Scientist: Our target is the large ribosomal subunit protein uL23 from Methanothermobacter thermautotrophicus. The site is largely helical, with adjoining strand and loop residues, and the binder is an antibody Fv, numbered sequentially along each chain.

Target: MDPYAVIMKPHVTEKSMNLIDQNNELAFVVMRKSTKKDVRRAFEELFAVKVERVNTQVTPRGQKIAYIKLAKEHSAEDIAVKLGVF

Starting design: VH: QVQLVQSGAEVKKPGSSVKVSCKASGGTFSNIIISWVRQAPGQGLEYLGWIFLNSGNKKYNEKFKGRVTITADKSTSTAYMELSSLRSEDTAVYYCARDIPPRGQRATAFAYWGQGTMVTVSS VL: DVVMTQSPLSLPVTLGQPASISCRSSQSIDENDFWTSFYWFQQRPGQSPRRLIYKISNRDSGVPDRFSGSGSGTDFTLKISRVEAEDVGVYYCMQESPLGYTFGQGTKLEIK

Colleague: Every structure here, and every verdict on binding, comes from computation rather than measurement. At the start, heavy Asp99 forms a salt bridge with target Lys82, while light Trp35 nestles among target Tyr4, Ile7, Leu46 and Phe47.

Scientist: What do heavy F52R, heavy P101R and light F34I do together?

Colleague: The predicted effect is strongly negative, so the starting design stays. Originally, heavy Phe52 meets target Asp78 and Lys82, heavy Pro101 meets target Val81, and light Phe34 covers target Pro10 and Leu83. Arginines may suit that packing poorly, but the variant cannot be placed reliably, and no single substitution can be blamed.

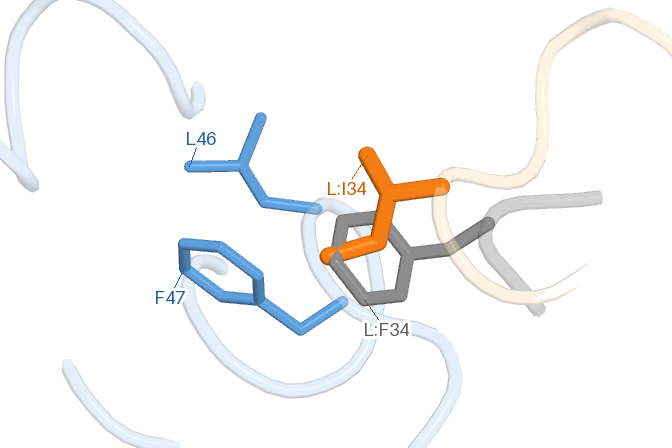
Light F34I near target Leu46 and Phe47, with the old binder overlaid on the new pose, the old side chain gray, the new orange and target residues blue. In every panel, a dashed line is a polar contact in that particular model; the text goes by what most predictions agree on, which may be fewer bonds.

Scientist: And light S97R?

Colleague: Its predicted effect is positive, making this the best design so far. In CDR-L3, serine has no lasting partner, whereas arginine lies against target Tyr4, plausibly because its flat, charged tip suits an aromatic ring. Nearby, the light Leu99 backbone gains a hydrogen bond to that tyrosine.

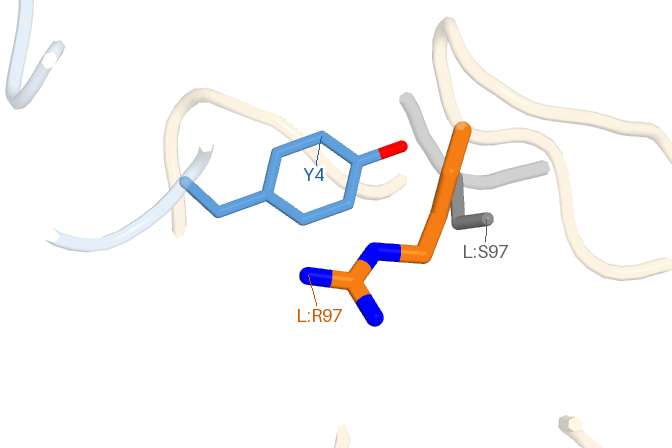
Light S97R with target Tyr4.

Scientist: How about heavy A107H with light R97I?

Colleague: The prediction is sharply negative, and neither is kept. Heavy Ala107, in CDR-H3, fits against target Lys82 with their backbones hydrogen-bonded. Histidine might crowd that spot, and isoleucine might lose arginine's hold on target Tyr4, but without a trustworthy pose these are guesses.

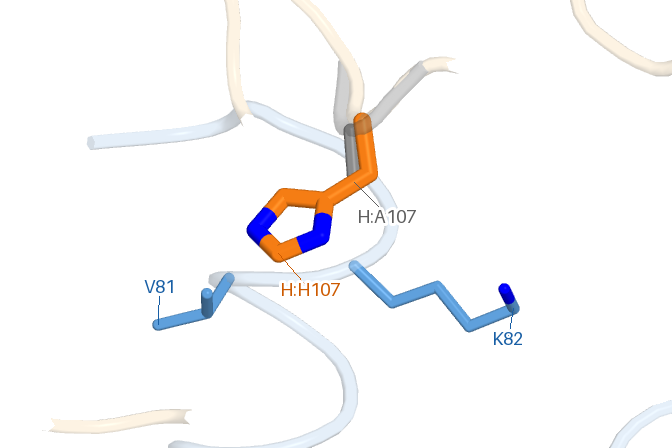
Heavy A107H with target Val81 and Lys82.

Scientist: What happens with heavy K58V?

Colleague: The predicted effect is neutral, so lysine stays. Either side chain at this CDR-H2 position only grazes target Ala48, which probably explains the indifference.

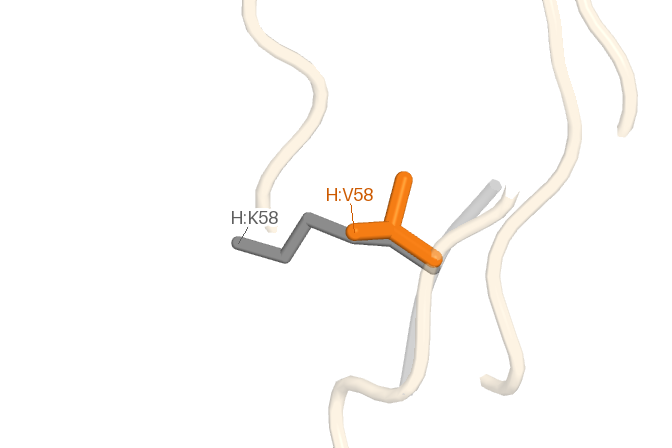
Heavy K58V, with no target residue near enough to draw.

Scientist: And heavy G104N?

Colleague: Also neutral in the prediction, and not adopted. Glycine in CDR-H3 skims target Gly84 and Phe86, while asparagine rests against Phe86. Heavy Pro101 loses contact with target Val81, perhaps cancelling the gain.

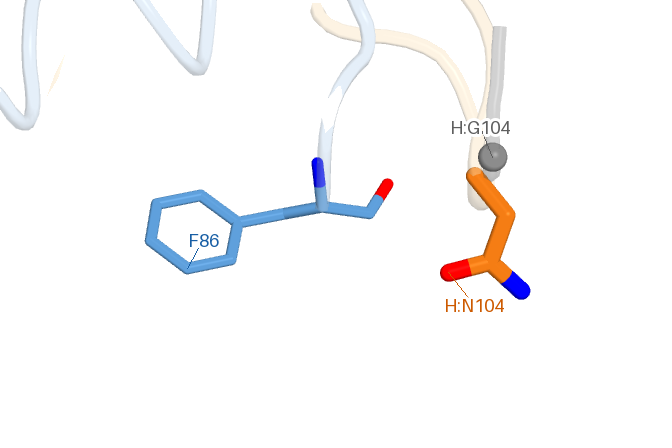
Heavy G104N with target Phe86.

Scientist: What of heavy Q105Y, light F34S and light W35F?

Colleague: Together they have a negative predicted effect and are dropped. In CDR-L1, serine keeps phenylalanine's contact with target Pro10 but loses Leu83. Light Phe35 still finds hydrophobic partners, yet lacks the ring NH with which tryptophan bonds to the target Ile7 backbone. Heavy position 105 stays marginal. Either light-chain loss could contribute.

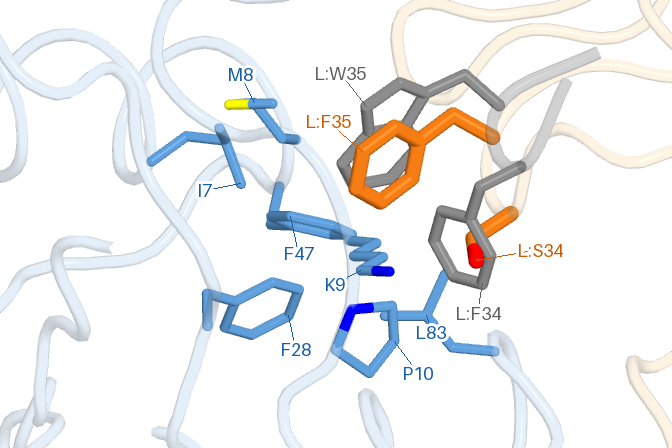
Light W35F and F34S with target Ile7, Met8, Lys9, Pro10, Phe28, Phe47 and Leu83.

Scientist: Suppose the variant has heavy N57T, heavy D99E and light P98V?

Colleague: The computed effect is neutral, leaving the best design so far unchanged. Glutamate preserves the salt bridge to target Lys82 and adds packing, and valine reaches target Leu46 as well as Tyr4. Threonine, however, loses asparagine's hydrogen bond to target His74 here, so gains and losses may balance.

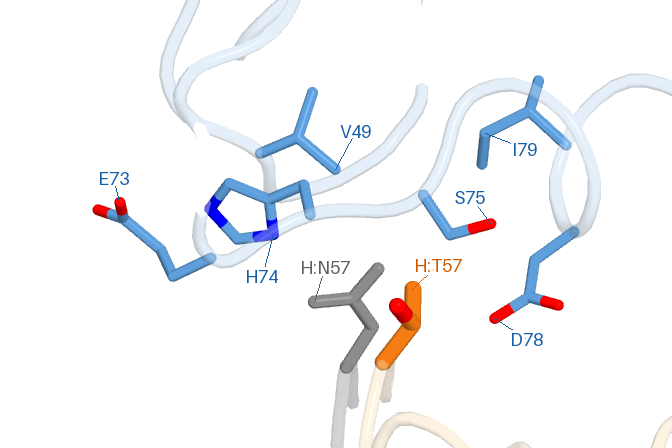
Heavy N57T with target Val49, Glu73, His74, Ser75, Asp78 and Ile79.

Scientist: What about heavy N31H, heavy D99E and light G100R?

Colleague: The predicted effect is positive, and all three carry forward. In CDR-H1, histidine retains contact with target Val81, adds Glu77 and hydrogen-bonds to Asp78. Heavy Glu99 again lies along target Lys82 and pairs with its charge. Where glycine offered no stable contact, light Arg100 hydrogen-bonds to target Tyr4 and the Glu45 backbone, and forms a salt bridge with Glu45. Matching these acidic patches probably helps, though the credit cannot be divided.

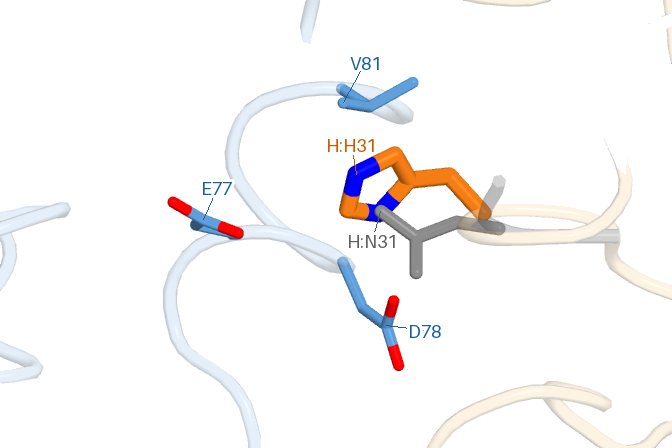
Heavy N31H with target Glu77, Asp78 and Val81.

Scientist: And light R97S with light R100G?

Colleague: A large negative effect is predicted, so both arginines remain. Serine only brushes target Tyr4, and glycine gives up the bonds to target Tyr4 and Glu45. That suggests CDR-L3 needs reach and positive charge here.

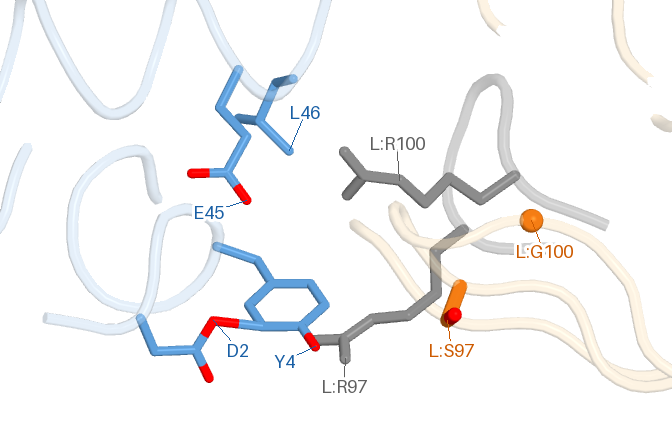
Light R100G and R97S with target Asp2, Tyr4, Glu45 and Leu46.

Scientist: How does light F34A fare?

Colleague: It comes out negative in the prediction and is set aside. Phenylalanine spans target Lys9, Pro10 and Leu83, while alanine reaches only Pro10, as serine did. A large side chain seems necessary to bridge strand and helix.

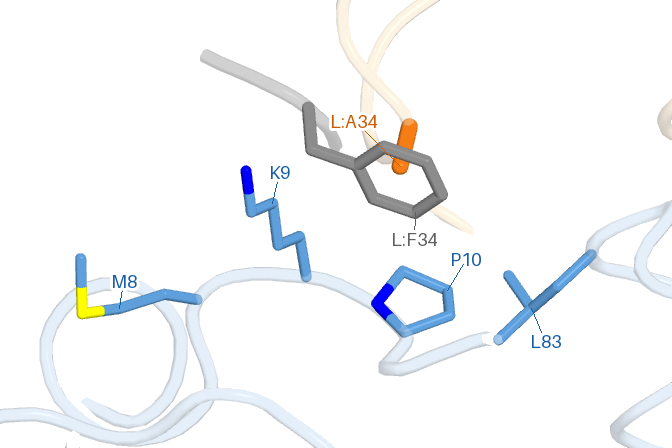
Light F34A with target Met8, Lys9, Pro10 and Leu83.

Scientist: What does heavy N57T do alone?

Colleague: Its predicted effect is positive, and it joins the best design so far. Both asparagine and threonine touch target His74 and hydrogen-bond to it, so the contacts do not explain the gain. Threonine lacked that bond in the earlier variant, suggesting that its fit depends on the other substitutions.

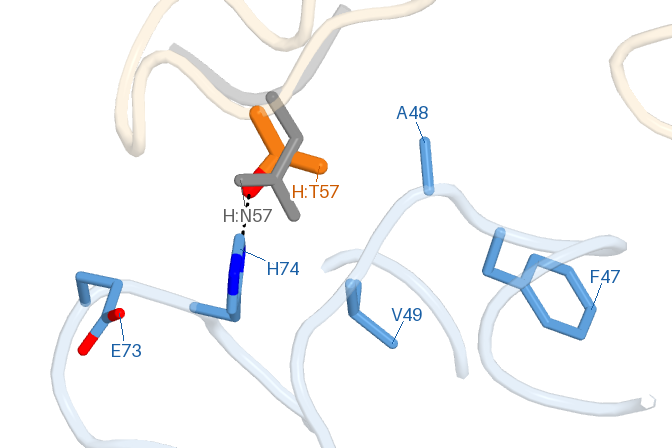
Heavy N57T with target Phe47, Ala48, Val49, Glu73 and His74.

Scientist: And light P98V alone?

Colleague: The modelled effect is slightly positive, and valine is kept. Both residues lean on target Leu83, but the neighbouring light Arg97 gains a backbone hydrogen bond to target Tyr4. Removing proline's constraint may let the loop settle.

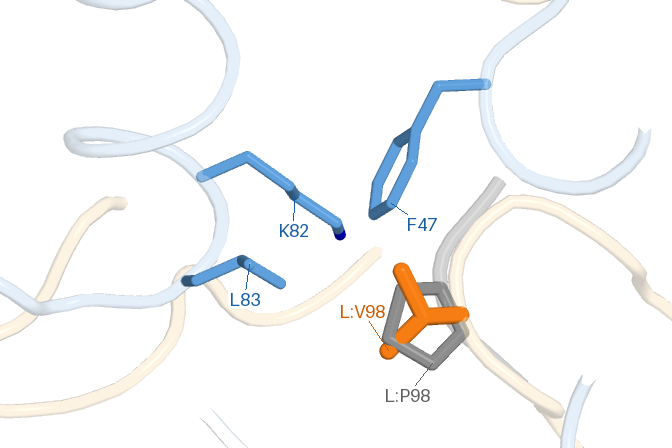
Light P98V with target Phe47, Lys82 and Leu83.

Scientist: What comes of light R97N?

Colleague: The predicted effect is strongly negative, so arginine stays. Asparagine keeps the packing and backbone bond with target Tyr4 and even adds a side-chain hydrogen bond, so local contacts do not account for the drop. Lost charge may matter, as may distant changes: heavy His31 loses its bond to target Asp78, and heavy Trp50 leaves target Phe47 and Ala48.

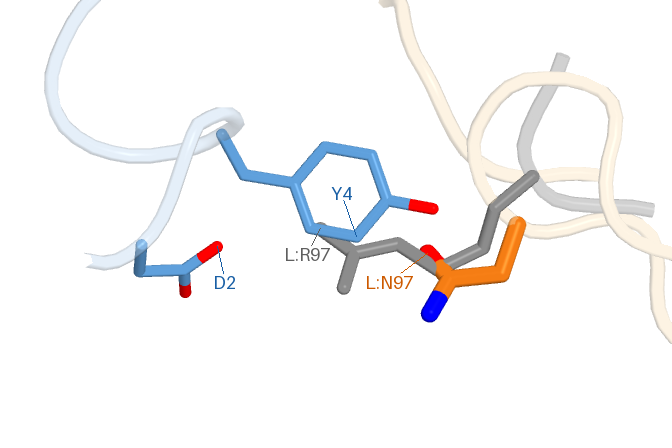
Light R97N with target Asp2 and Tyr4.

Scientist: How about heavy F29S with heavy P102V?

Colleague: The pair has a positive predicted effect and carries forward. Neither original residue engages the target consistently, and the new contacts are faint: serine with target Val81, valine with target Gly84 and Phe86. The benefit may be indirect, since heavy Arg103 now lies against target Phe86 and bonds to its backbone, while heavy Pro101 regains target Val81.

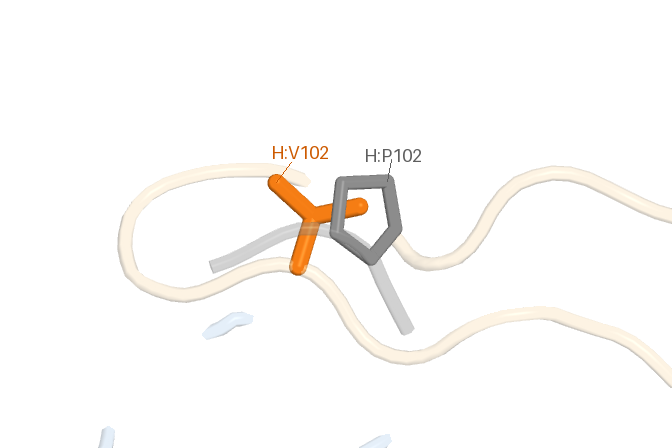
Heavy P102V, with no target residue near enough to draw.

Scientist: And light R97S on this background?

Colleague: The computed effect is negative, and arginine is retained. Here it forms a salt bridge with target Asp2 besides engaging Tyr4, and serine holds neither. The same heavy His31 and Trp50 contacts vanish as with asparagine, hinting that arginine helps seat the whole Fv.

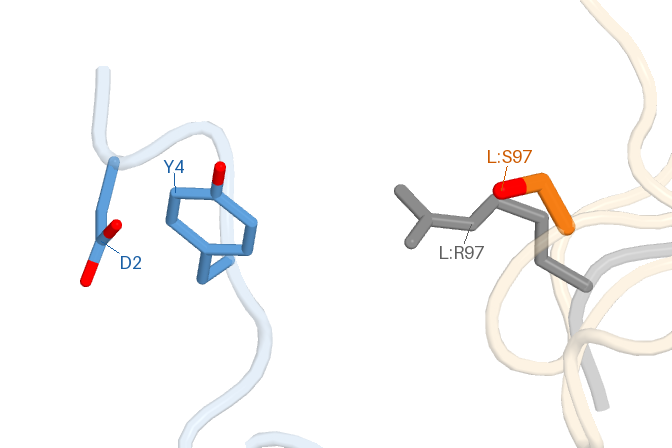
Light R97S with target Asp2 and Tyr4.

Scientist: Which design is best overall?

Colleague: The one carrying heavy F29S, N31H, N57T, D99E and P102V with light S97R, P98V and G100R. Against the start, the predicted effect is strongly positive, and the interface is modelled with confidence.

Final design: VH: QVQLVQSGAEVKKPGSSVKVSCKASGGTSSHIIISWVRQAPGQGLEYLGWIFLNSGTKKYNEKFKGRVTITADKSTSTAYMELSSLRSEDTAVYYCAREIPVRGQRATAFAYWGQGTMVTVSS VL: DVVMTQSPLSLPVTLGQPASISCRSSQSIDENDFWTSFYWFQQRPGQSPRRLIYKISNRDSGVPDRFSGSGSGTDFTLKISRVEAEDVGVYYCMQERVLRYTFGQGTKLEIK

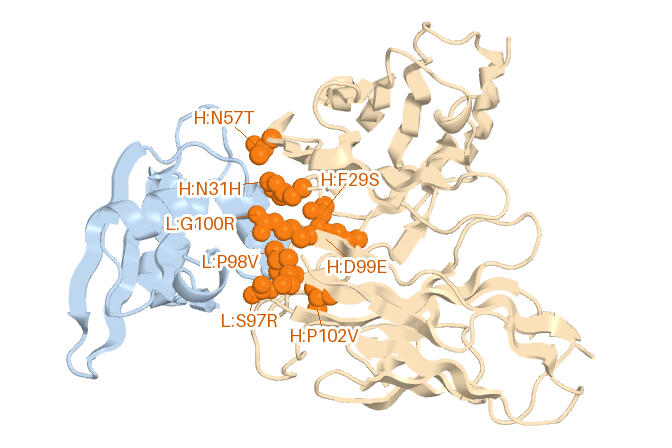
The whole final complex, with the target pale blue, the binder pale orange and side chains that differ from the start as orange spheres.

Scientist: So what does this target want from a binder?

Colleague: On the light chain, the predictions favor arginine at 97, facing target Asp2 and Tyr4, and probably at 100, facing target Glu45. They also favor large aromatics: light Phe34 across target Pro10 and Leu83 and, less certainly, light Trp35, which combines hydrophobic contact with bonds to the target backbone.

On the heavy chain, they favor threonine at 57 beside target His74. The preferred model also has an acid at 99 for target Lys82, hydrogen-bonding side chains at 31, 54 and 55 around target Asp78, and CDR-H3 following the target's C-terminal backbone, though none of these was isolated as a cause.

They argue against shorter, uncharged residues at light 97 and small ones at light 34. Arginines at heavy 52 and 101 and bulk at heavy 107 also look risky, but that evidence comes only from combined substitutions.